Scientist: The target is a globin domain-containing protein from Pseudomonadota: MIADQIVSCLEQVGDRCKDPTALVYERLFSANPEMKPLFIMDGNDAVKGQMLFQVLDGIIDFVGDRRYAETLFLSELINHDIIGVPPRVFSTFFRTIMETFRDIMGADWTAEFDQAWAQLLSDLDEMIREKAEVA

The starting minibinder is: MLTPAEREFVELVEKAIERLRRANDTDLEAVPVLKRDEDGNLYAEIELYDADGNLVKSFLFAFPVR

A model of the two together, with the target as the first chain:
Amino acid sequence: MIADQIVSCLEQVGDRCKDPTALVYERLFSANPEMKPLFIMDGNDAVKGQMLFQVLDGIIDFVGDRRYAETLFLSELINHDIIGVPPRVFSTFFRTIMETFRDIMGADWTAEFDQAWAQLLSDLDEMIREKAEVA
Amino acid sequence: MLTPAEREFVELVEKAIERLRRANDTDLEAVPVLKRDEDGNLYAEIELYDADGNLVKSFLFAFPVR
């Protein structure tokens, strides 16, 4: 059960940085400059923020009751497939979120956070792979 | 009255919802909701309902406009 560690991490990150949207997207584009054109029609930082928090809400559900997370991510896969965005972009985005939060936490990033996020990324990648086959 | 571009957007949303409903293996029903932002731009949200008709989650159907 990784839910407690993931939720704790999100709470502590939120205490330090109320809106990590810019940090996440700056890291994404710095490490993956080829992805910037995929987001060029999003001239409004509010939309980027909404997308990030939608993914975080999905993650919280995914590690908890898993009521809607799979349907939400399936919807995102279908929507992105329509515009030619491949599923592997999701795995890159999830990893970028983790790396950004790890940097925000700095010395306070625990081994327990590290283990929980590693498991989460692995589980999310598996779920994305399965949903991409039926999307 | 929808413009031709808006009509094309609605058709894409409808096709995406059909794909979602076909591929979704949960008991949640997905319902598209068309809205306009402050600038009048058409966008869609998806509402997910459980078998009892309770709203479980609403989220932006992120559809880049062009």

Colleague: All structures and binding effects here are computed, not measured.

Scientist: Is binder mutant A23D/F59S an upgrade over the starting design, our first reference?

Colleague: No, it's a predicted downgrade. In the binder's helix, A23 rests against target L74 and V134, which aspartate only grazes. On the third strand, F59 covers target Q54, L72 and S75, while serine offers just a hydrogen bond to Q54. Both replacements probably sacrifice nonpolar contact.

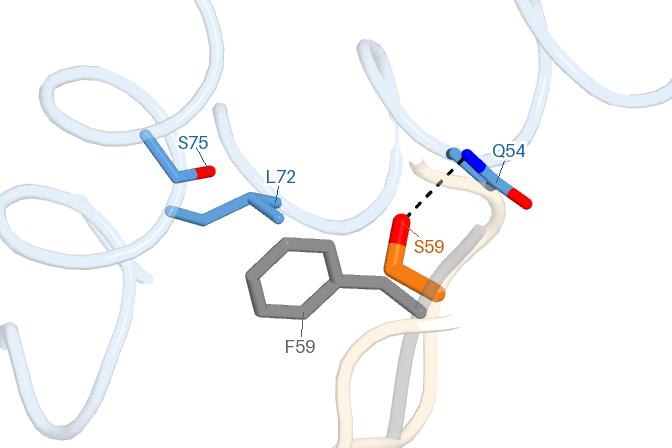
F59S near target Q54, L72 and S75, with the old side chain gray, the new one orange and target residues blue. Each close-up shows one of several predicted models, with close polar atoms joined by dashes; the text follows the consensus of the predictions, so the two can differ.

Scientist: Does L20M/T26I make it bind better?

Colleague: No, it's predicted to bind worse. Helix residue L20 fits against target L74, S75 and I78, and methionine loses L74. In the following loop, isoleucine lacks the hydroxyl to keep T26's hydrogen bond with target T71.

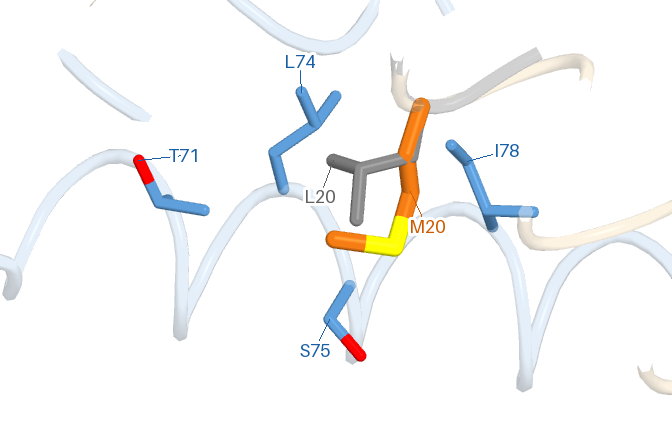
L20M beside target T71, L74, S75 and I78.

Scientist: Where does R19L/V65L stand?

Colleague: Far behind the reference in predicted binding. Leucine keeps helix residue R19's contact with target I78 but cannot form its salt bridge to D81. Near the binder's tail, L65 gains contact with target L38, apparently too little to compensate.

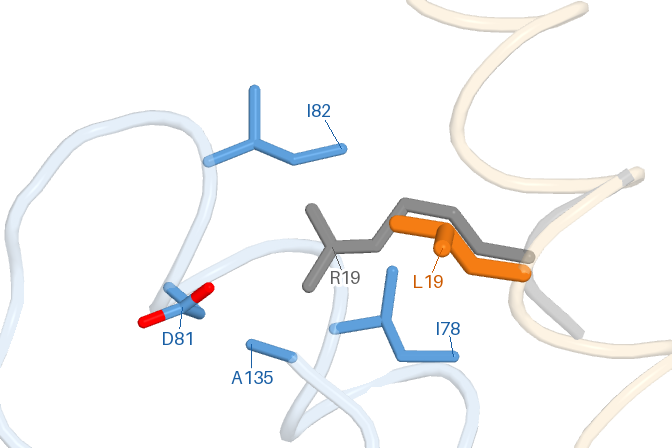
R19L with target I78, D81, I82 and A135.

Scientist: Does L28F/P64S reduce affinity?

Colleague: Yes, modelled affinity falls. In the loop after the helix, F28 adds target R67 to leucine's contact with Y68. But serine gives up P64's hold on target I83, and binder T26 loses its hydrogen bond to T71. Those losses may outweigh the larger ring.

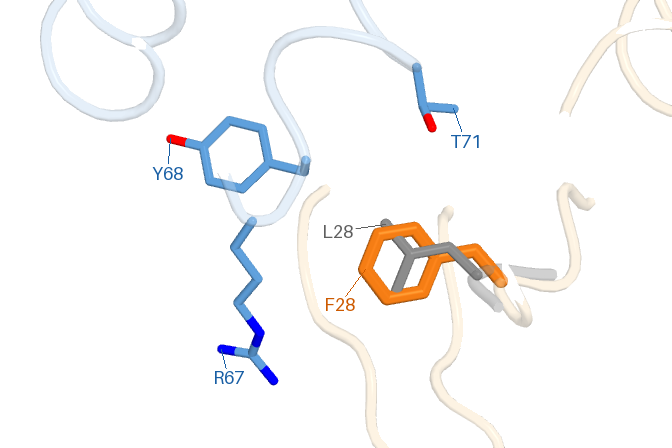
L28F alongside target R67, Y68 and T71.

Scientist: Is L20A/N24Q an upgrade?

Colleague: No, it's a large predicted downgrade. Alanine hardly reaches leucine's three partners. Loop residue Q24 keeps asparagine's hydrogen bond to target T71 and adds packing, but binder D25 loses its salt bridge to target K131, and T26 its hydrogen bond. The loop may be displaced.

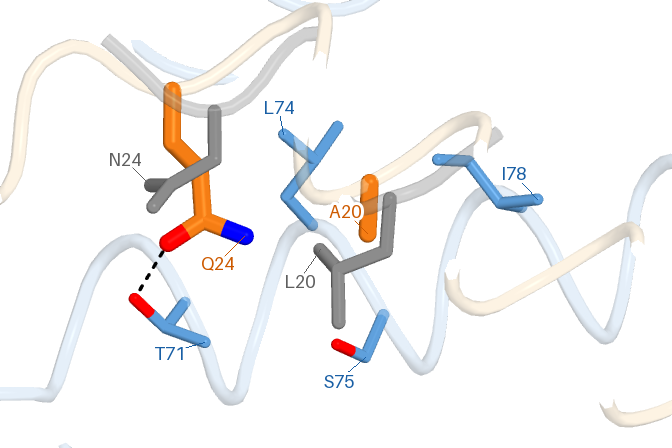
L20A/N24Q near target T71, L74, S75 and I78.

Scientist: Does R19W/F63H improve binding?

Colleague: No, computed binding weakens. Tryptophan spreads over target I78, D81, I82 and A135 but forfeits the salt bridge, suggesting that bulk cannot replace charge here. In the tail loop, H63 touches target V47, where phenylalanine touched N79.

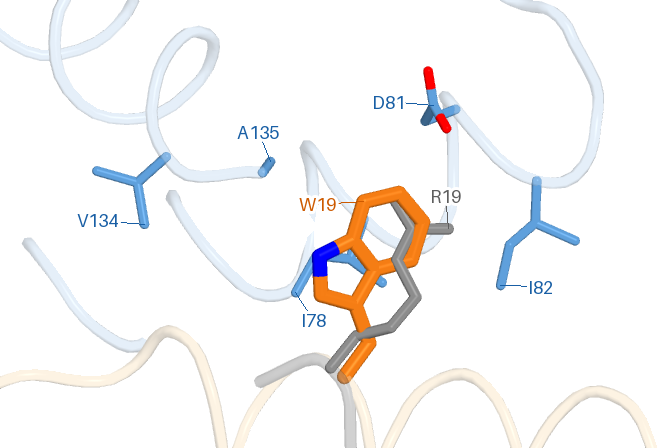
R19W among target I78, D81, I82, V134 and A135.

Scientist: Where does A16R/F63V land?

Colleague: About level with the reference in predicted binding. Helix residue A16 only brushes the target, whereas arginine hydrogen-bonds to its N79 and leans on I82. However, V63 and binder F61 both lose contact with N79, so gains and losses may cancel.

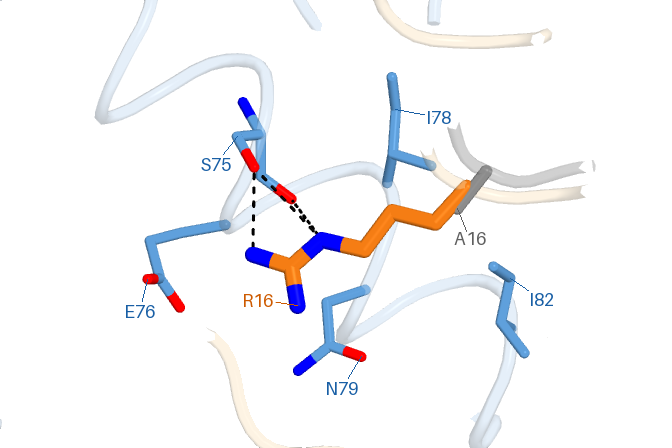
A16R with target S75, E76, I78, N79 and I82.

Scientist: Does L60F/A62P lower affinity?

Colleague: No, it raises predicted affinity, and this mutant becomes the reference. On the third strand, F60 retains leucine's contact with target Q50 and backbone hydrogen bond to Q54. Just beyond, P62 trades alanine's backbone hydrogen bond to target N79 for packing against M51 and N79, while binder F63 reaches target I83. Added nonpolar contact may help, though neither replacement can be credited alone.

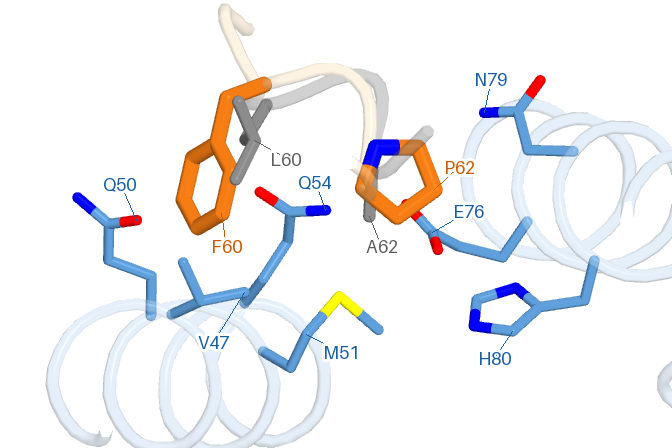
L60F/A62P beside target V47, Q50, M51, Q54, E76, N79 and H80.

Scientist: Is L20F/A23L an upgrade on that?

Colleague: No, the prediction is a downgrade. F20 keeps leucine's partners and adds target T71, while L23 exchanges target L74 for A135. Binder N24 loses its hydrogen bond to T71, so two bulkier side chains may crowd this end of the helix.

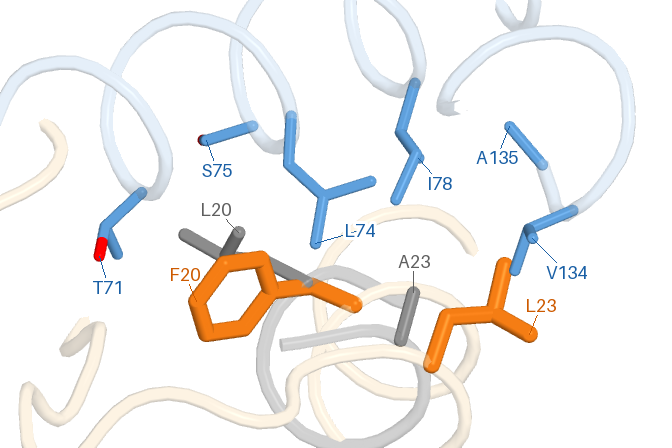
L20F/A23L with target T71, L74, S75, I78, V134 and A135.

Scientist: Does R19K/R66M bind better?

Colleague: No, it's expected to bind worse. Lysine stays positive and touches target I78, yet misses the salt bridge to D81. Arginine's reach and forked tip probably matter. The terminal R66 only skims target M41, and methionine makes no lasting contact.

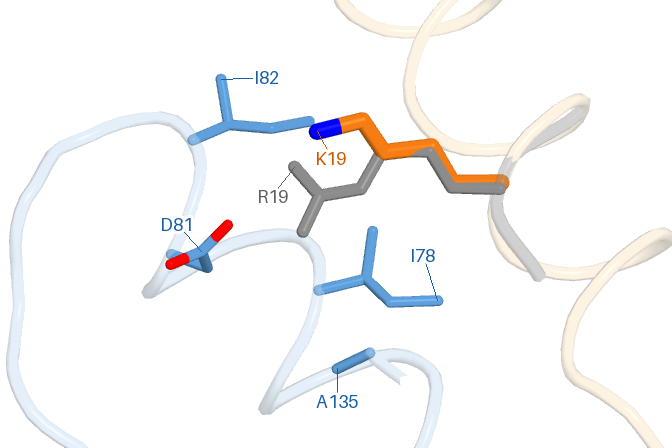
R19K near target I78, D81, I82 and A135.

Scientist: How does V56D/R66N compare?

Colleague: It falls far behind the reference in modelled binding. On the third strand, V56 lies against target R67 and Y68. Aspartate forms a salt bridge with R67 but loses that packing, likely a poor trade since exposed charges are already well hydrated. N66 has no stable partner, and binder P62 leaves target N79.

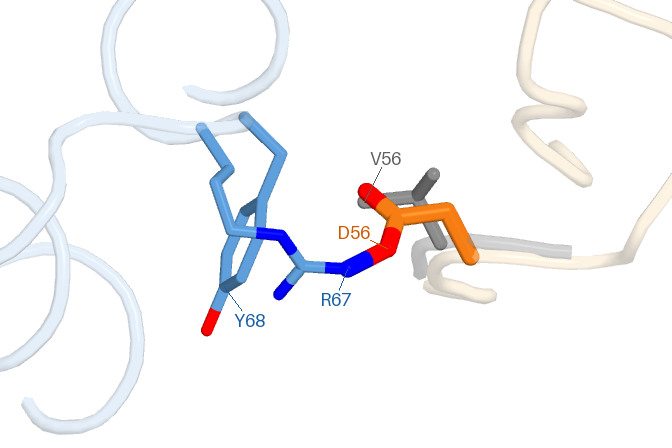
V56D next to target R67 and Y68.

Scientist: Does K15E/F59I reduce affinity?

Colleague: No, computed affinity rises, making this the new reference. In the helix, K15 has no consistent partner, while glutamate rests on target I82, as binder L12 now does. I59 gives up target Q54 but keeps L72 and S75. Binder F60 gains target M51 and P62 gains V47, although P62 leaves N79 and F63 leaves I83. The smaller hydrophobe may let the strand settle differently, but its effect isn't isolated.

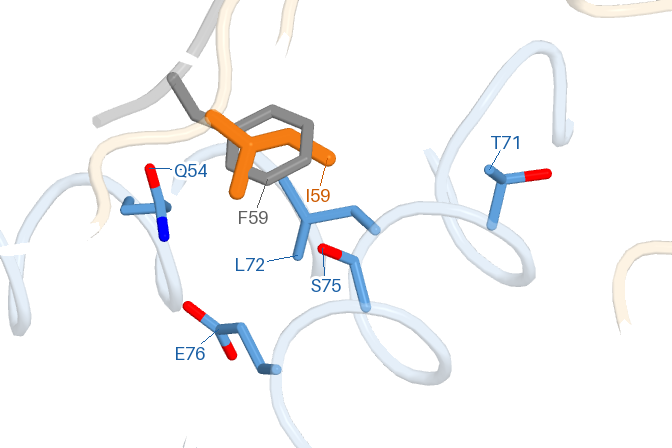
F59I with target Q54, T71, L72, S75 and E76.

Scientist: Is L20E/N24Q an upgrade?

Colleague: No, it's a large predicted downgrade, and the binder cannot be placed reliably, so its new contacts are unknown. Glutamate would put a charge where leucine meets target L74 and I78, plausibly a costly burial. N24's fit against target T71 may suffer too.

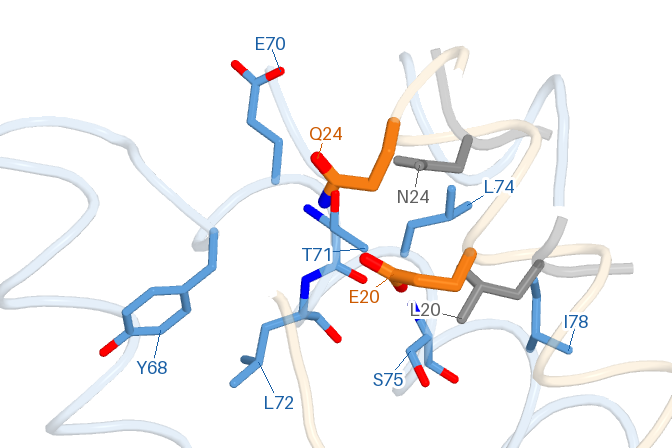
L20E/N24Q laid onto the reference's pose, with target Y68, E70, T71, L72, L74, S75 and I78.

Scientist: Does L48R/P64Q strengthen binding?

Colleague: No, predicted binding is far worse. On the second strand, L48 presses against target T71. Arginine hydrogen-bonds to it instead, while binder N24 loses its hold on T71 and A23 leaves target L74. Q64 keeps target I83 and adds I40, so disruption around T71 seems the likelier cause.

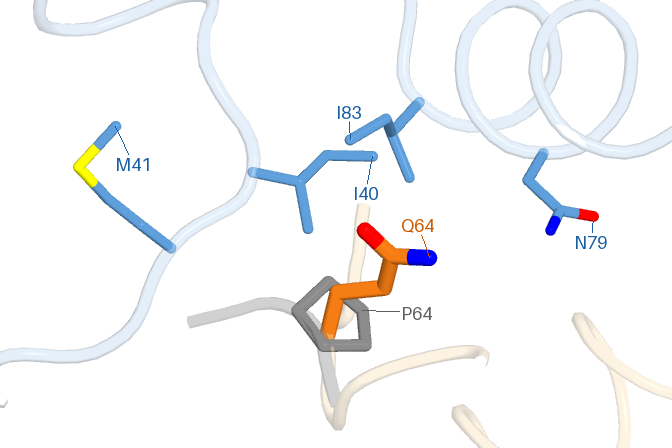
P64Q near target I40, M41, N79 and I83.

Scientist: Where does A16S/F61M/F63N stand?

Colleague: Ahead in predicted binding, so it becomes the reference. Serine's small hydroxyl adds a hydrogen bond to target N79 that alanine cannot make. On the third strand, M61 preserves phenylalanine's contact with N79, and N63 replaces a ring that by now hardly meets the target. The new bond may contribute, but all three change together.

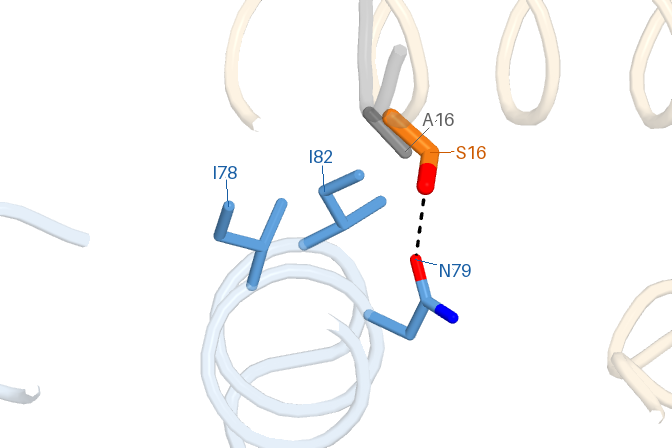
A16S beside target I78, N79 and I82.

Scientist: Does S16N/S58A/R66Q reduce affinity?

Colleague: No, predicted affinity stays about the same, and the reference stands. N16 keeps the bond to target N79, adds hydrogen bonds to S75 and touches I78. Strand position 58 and terminal position 66 remain marginal contacts. The contacts don't explain why the extra bonds bring no gain.

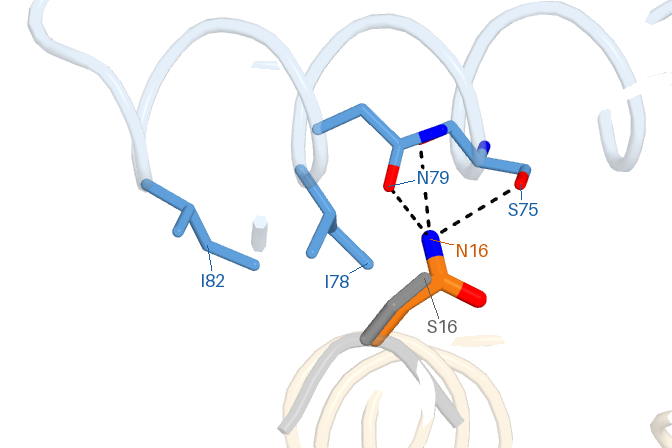
S16N with target S75, I78, N79 and I82.

Scientist: Which design is best overall?

Colleague: The one carrying K15E/A16S/F59I/L60F/F61M/A62P/F63N, with a confidently modelled interface and far better predicted binding than the start: MLTPAEREFVELVEESIERLRRANDTDLEAVPVLKRDEDGNLYAEIELYDADGNLVKSIFMPNPVR

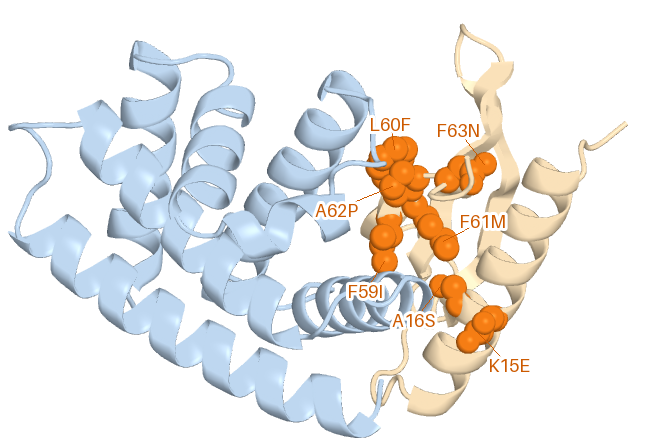
The whole final complex, with the target pale blue, the binder pale orange and side chains that differ from the start as orange spheres.

Scientist: What does this target want from a binder?

Colleague: Replacements always come in groups, so single-position preferences are inferences. On the binder's helix, the predictions favor leucine at 20 and alanine at 23 against the target's L74, I78 and V134 patch, arginine at 19 for D81, and a small polar residue at 16 for N79. Binder L12 and E15 cover target I82. In the next loop, they favor keeping N24 and T26 hydrogen-bonded to target T71, and D25 paired with K131.

Along the strands and tail, they favor nonpolar side chains: L48 on target T71, V56 on R67 and Y68, I59 on L72, F60 and P62 on V47 and M51, M61 on N79, and P64 on I83. Binder K57 pairs with target D57, and F60's backbone bonds to Q54.

They argue against charges at binder positions 20, 23, 48 and 56, shrinking L20, enlarging 20 and 23 together, or replacing R19, even with lysine. New contacts tend not to pay when they cost the R19 salt bridge or the hydrogen bonds to target T71.